# Side-chain swaps in a minibinder against bacterial tRNA-specific adenosine deaminase

This site on bacterial tRNA-specific adenosine deaminase asks a binder to cover a hydrophobic patch on a helix while also meeting a polar loop and a rim of mixed charges. The starting design, a 67-residue minibinder, approaches it with its first and third helices. All structures and effects on binding described here are computed, not measured.

Target sequence: MEDDKLLFYMQIALKEAKKALEKEEVPIGAVIVDPEGNIIGRGHNLKETTKDPTAHAEIIAIREASQKIGDWRLEGCTLFSTIEPCIMCCGAIIQARISKVYYGAPDPKFGAVESLYRIFDDERLNHRVQYQGGILQEECAQLLKDFFKALRNQ

Starting binder: DEGAVKRIMRIIAPVFQKAKDGKDLKLLRALIAMLKKHARYETVRDGLAMTKDLYDEIKAEKEAADQ

Co-folded model of the target and the binder:
Amino acid sequence: MEDDKLLFYMQIALKEAKKALEKEEVPIGAVIVDPEGNIIGRGHNLKETTKDPTAHAEIIAIREASQKIGDWRLEGCTLFSTIEPCIMCCGAIIQARISKVYYGAPDPKFGAVESLYRIFDDERLNHRVQYQGGILQEECAQLLKDFFKALRNQ
Amino acid sequence: DEGAVKRIMRIIAPVFQKAKDGKDLKLLRALIAMLKKHARYETVRDGLAMTKDLYDEIKAEKEAADQ
């Protein structure tokens, strides 16, 4: 996928993240793109809204994409997340057979792609996920920083 | 064809990035018009909404700077 297209799709994930901000949720967003360039899944953090600890942006986007295509398999699809996926979301990504993950900001506390673990590099797994972080990293990180700063000033 | 959205994104993504980097309101207006022509595709409608948001953001920035 060309660099300008990566930036474009991550910008759409950021727009999704801002919807979470409007709901006073941690502003994390995700989109899933099929091989034809269509966005087939969108999600933003809804943990507080739904009282569901698994309601991460990535999980919501995966569920929408699977329903839209009528299949649990998202082979050939690419996931964009504004933050490094956690251990739960890496597991969901592998189970969905997603081919590639781009993420924005690293997550030193919960990130399982490169920070705490390297789950996608574990050769014992029956599916390999390609990945690259740092896509619009500063913008993705700034949105989170502004949210947590605003919470401390309340 | 199956690759229509893919071809559209190949064209619009570099234009979007150029307009964003240059804070170019005229180029953003032209991009919005182009995206509207392809709005039958949901993914293009996502790009259109995002581009309109960027236009409004940059316009507000420039108006604040003129004070």

Each variant is built on, and compared with, the best design so far, called the template. Swaps always refer to binder residues.

## E42Q and M50Q

Two helix 3 residues become glutamine: E42, which forms salt bridges with target R42 and K68, and M50, which rests on target F8, Q11 and I12. The result is a large predicted loss. No reliable binding pose emerges. Removing a charge and making a hydrophobic contact polar could both be costly, but their effects cannot be separated.

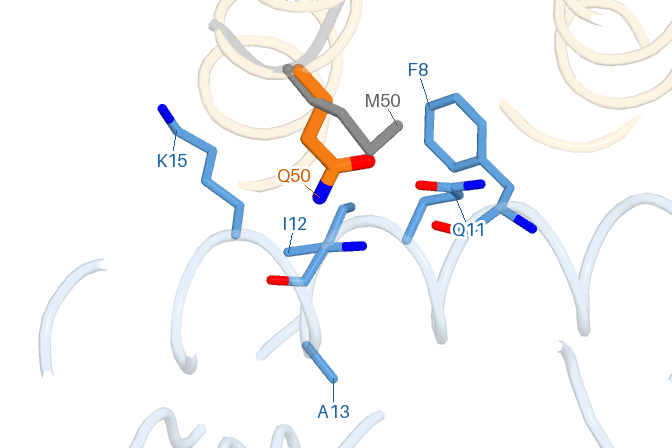
M50Q, overlaid on the template's pose near target F8, Q11, I12 and K15, with the old side chain gray, the new one orange and target residues blue. Only one of the repeated predictions is pictured each time, with dashes for its possible hydrogen bonds; only those that persist from model to model count as bonds in the text.

## P14K

Lysine replaces P14, a helix 1 residue lying against target D4. This variant badly underperforms in silico. The lysine only grazes target M1 and D4. Binder M9 gains target Y9, but binder V5 loses target G37 and binder D46 loses target I12. Such scattered changes suggest that proline helps set how the helix sits.

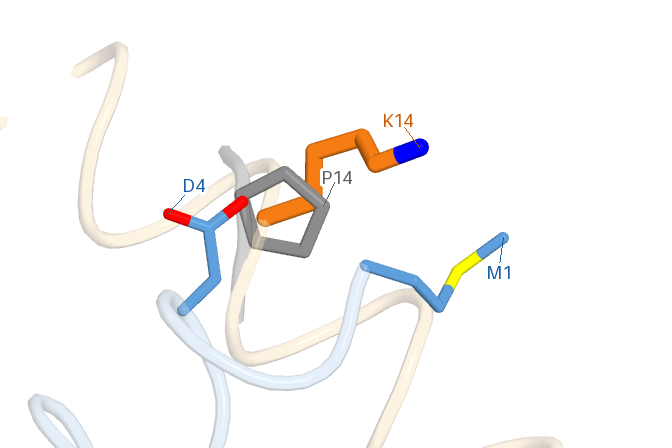
P14K beside target M1 and D4.

## K20D

In helix 1, K20 touches target Q11 and pairs with target E139. Swapping it for aspartate brings a large predicted loss. The binder can no longer be placed with confidence, plausibly because an attraction to target E139 has become a repulsion.

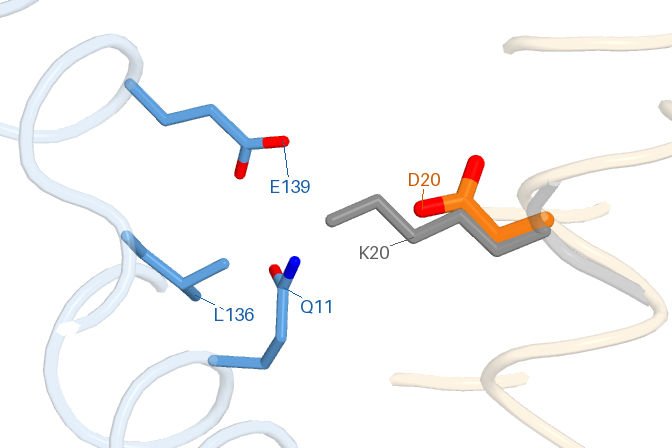
K20D, overlaid on the template's pose, with target Q11, L136 and E139.

## E2K

E2, in the binder's N-terminal loop, sits near another acid, target E36. Reversing its charge with lysine gives a predicted gain, and the variant becomes the template. The lysine lies against target E36 without a modelled salt bridge, so relief of repulsion is the likeliest explanation.

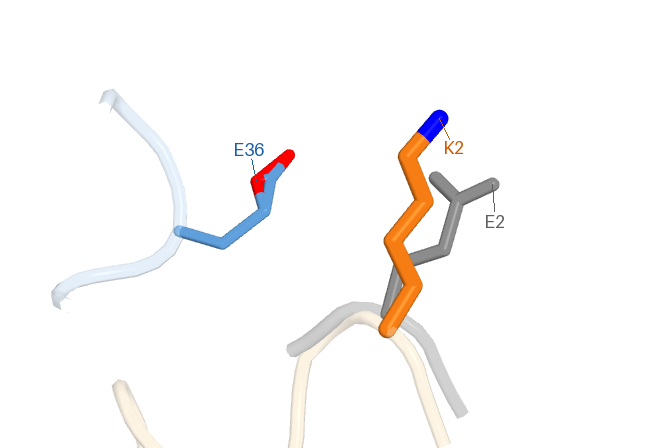
E2K beside target E36.

## K6V and I12W

In helix 1, valine replaces K6, whose backbone hydrogen-bonds to that of target E36, and tryptophan replaces I12, which touches target F8. The pair underperforms by a wide margin in silico, leaving no dependable pose. Tryptophan may crowd target F8, and valine is a poorer helix former than lysine, but neither swap can be singled out.

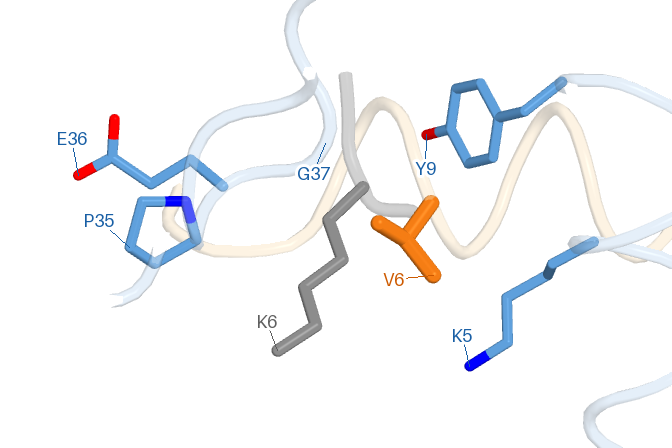
K6V with target K5, Y9, P35, E36 and G37.

## F16Y

Tyrosine adds a hydroxyl to F16, the helix 1 ring that contacts target F8 and Q11. Predicted binding is about level, and the template stays. The ring keeps target F8 but loses Q11, while binder R10 moves away from the like-charged target K5. These small changes may offset each other.

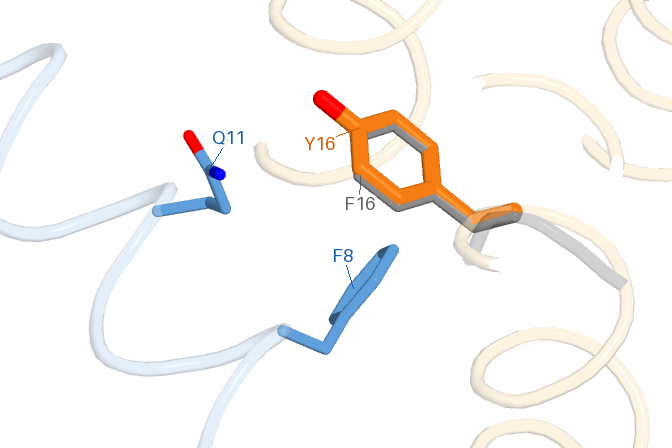
F16Y with target F8 and Q11.

## R10D

Aspartate replaces R10, which holds a positive charge on helix 1 close to target K5. The variant outperforms the template in silico and takes its place. D10 forms a salt bridge with target K5, which apparently outweighs its new proximity to the acidic target E2.

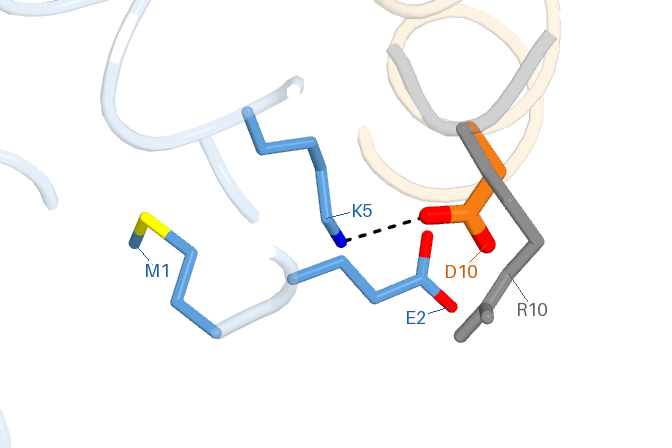
R10D with target M1, E2 and K5.

## M9L

M9, which leans on target F8 from helix 1, becomes leucine. The prediction hardly moves, so methionine stays. Leucine reaches target K5, F8 and Y9, but binder K6 trades its backbone bond to target E36 for a bond to target P35, and binder T43 loses target N38. Either hydrophobic side chain seems adequate.

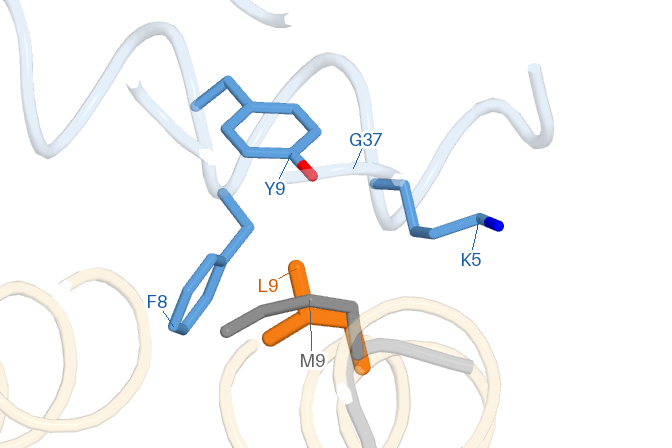
M9L among target K5, F8, Y9 and G37.

## V5K

Early in helix 1, V5 nestles against target loop residues G37 and N38. A lysine here produces a large predicted loss. With no trustworthy pose to inspect, one can only infer that a long, charged side chain fits poorly where compact valine meets the loop.

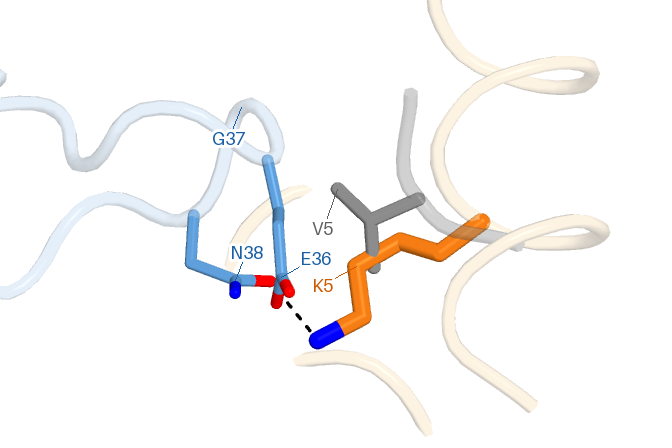
V5K facing target E36, G37 and N38.

## F16Y in the R10D template

The tyrosine swap returns in a template that now carries D10, with F16 still touching target F8 and Q11. Predicted binding is essentially unchanged, and the swap is not kept. Tyrosine retains both contacts and hydrogen-bonds to target Q11. That bond may only repay the cost of taking the hydroxyl out of water.

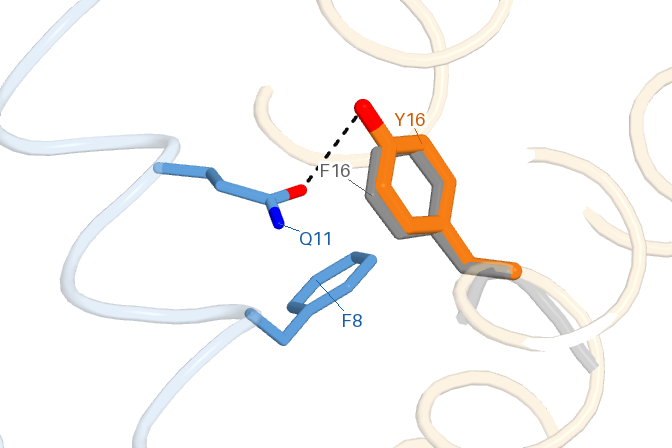
F16Y beside target F8 and Q11.

## M50V

Valine shortens M50, the helix 3 side chain covering target F8, Q11 and I12. A predicted gain follows, and V50 is carried forward. It keeps those contacts and adds target K15, which binder A49 now touches too. The smaller hydrophobic residue probably lets the helix settle closer.

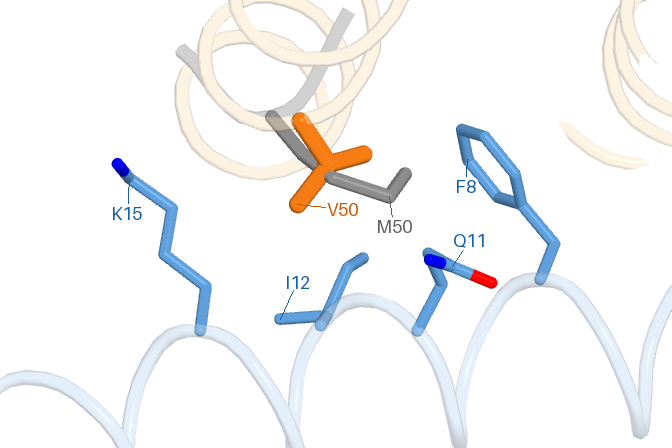
M50V with target F8, Q11, I12 and K15.

## E42L and D53T

Leucine replaces E42, the partner of target R42 and K68, while threonine replaces D53, the partner of target K15. Together they cause a large predicted loss. The complex has no convincing pose, possibly because helix 3 gives up salt bridges at both ends of its contact surface. Each swap's share is unknown.

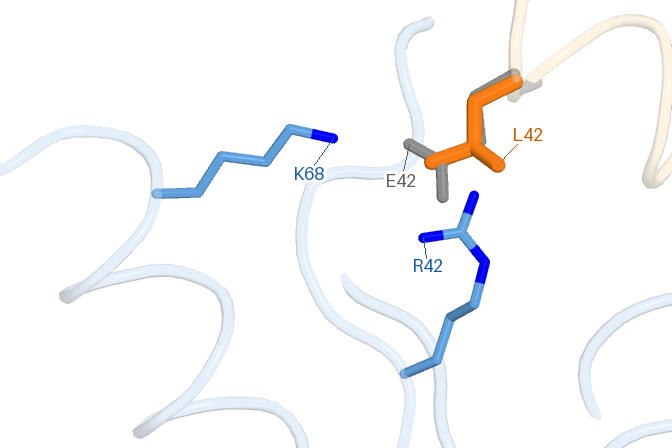
E42L, overlaid on the template's pose, with target R42 and K68.

## I12A and F16Y

Binder I12, on target F8, shrinks to alanine, and F16, on target F8 and Q11, becomes tyrosine. In silico this combination outperforms the template, and both swaps are kept. Both positions retain their partners, and binder M9 gains target Y9. However, binder K20 loses a hydrogen bond to target Q11, and binder K6 nears the like-charged target K5.

These contacts do not clearly explain the gain. Tyrosine's earlier neutrality hints that alanine helps, perhaps by making room around target F8, but I12A is never tested alone.

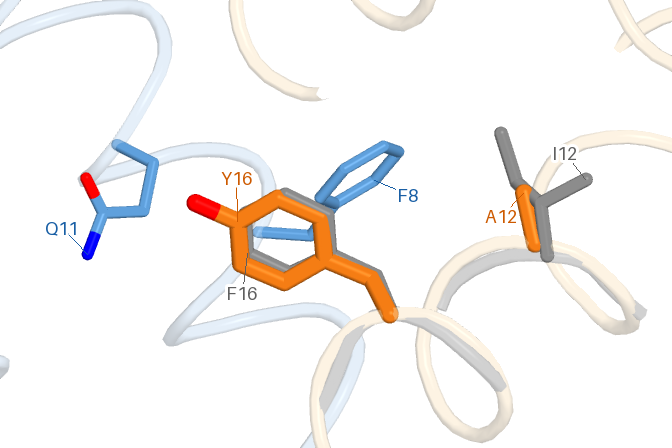
I12A and F16Y with target F8 and Q11.

## K6R

Arginine replaces K6, which lies near target K5 and shares a backbone hydrogen bond with target E36. The two designs are roughly tied in silico, so lysine remains. Arginine preserves that bond and adds one to the backbone of target P35, which may be too exposed to matter much.

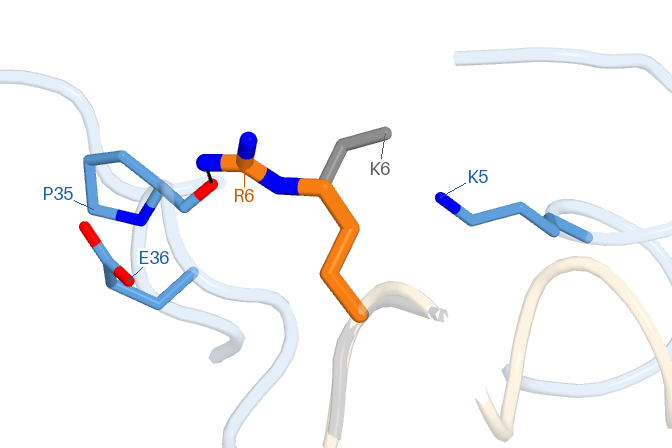
K6R with target K5, P35 and E36.

## E42D

E42 lies against target R42 and forms salt bridges with both it and target K68. Shortening it to aspartate makes little predicted difference, and the template keeps glutamate. Only the bridge to target K68 survives, suggesting that negative charge matters more here than reach.

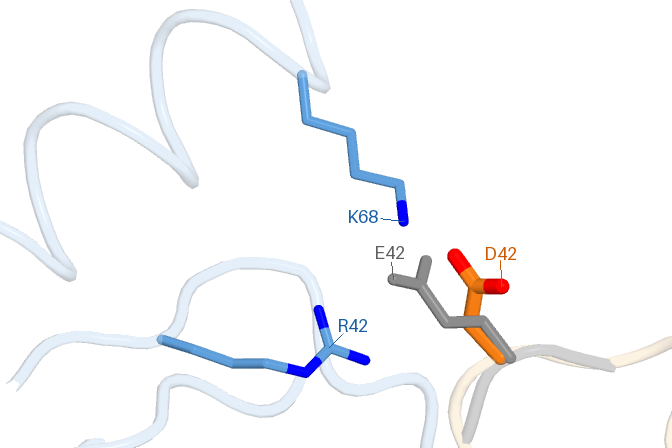
E42D with target R42 and K68.

## T43D

In helix 3, T43 contacts target N38 and I39 and hydrogen-bonds to the latter's backbone. With aspartate in its place, the variant falls to a large predicted loss. D43 keeps its hold on target I39 and pairs with target R42, but no longer touches target N38. Binder V5 also loses target N38, binder M9 loses target Y9, and binder E42 loses its bridge to target K68. Another acid beside binder E42 and D46 may pull the interface out of position.

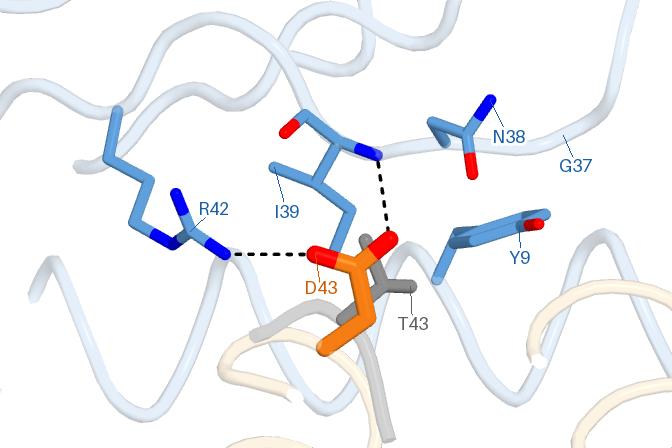
T43D with target Y9, G37, N38, I39 and R42.

## The design with E2K, R10D, I12A, F16Y and M50V

The best design overall carries these five swaps and far outperforms the start in silico, with a confidently modelled interface.

Final binder: DKGAVKRIMDIAAPVYQKAKDGKDLKLLRALIAMLKKHARYETVRDGLAVTKDLYDEIKAEKEAADQ

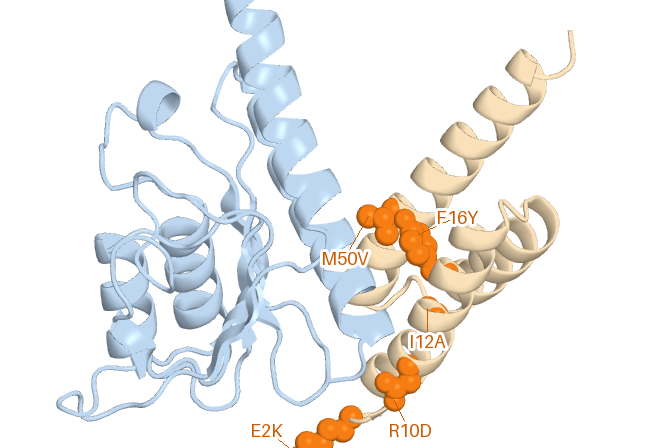
The final complex, with the target pale blue, the binder pale orange and side chains that differ from the start as orange spheres.

## What this target wants from a binder

The predictions favor a compact hydrophobic center over target F8 and I12. On the binder, that means methionine or leucine at 9, phenylalanine or tyrosine at 16, and valine over methionine at 50. Alanine at 12 does well alongside Y16. Binder V5 and T43 suit the target loop around N38, and proline is favored over lysine at binder position 14.

Around the rim, the predictions favor complementary charges: binder D10 for target K5, binder K20 for target E139, and either acid at binder position 42 for target K68. Lysine is preferred to glutamate at binder position 2, although it makes no contact in the final model. Binder D46 and D53 pair with target R42 and K15 respectively, but neither is varied alone.

The predictions argue against lysine at binder positions 5 and 14, and against aspartate at 20 and 43. Paired swaps also cast suspicion on valine at 6, tryptophan at 12, glutamine at 50 and uncharged residues at 42 or 53. An added hydrogen bond or salt bridge does not by itself bring a predicted gain, so each should be weighed against the contacts it disturbs.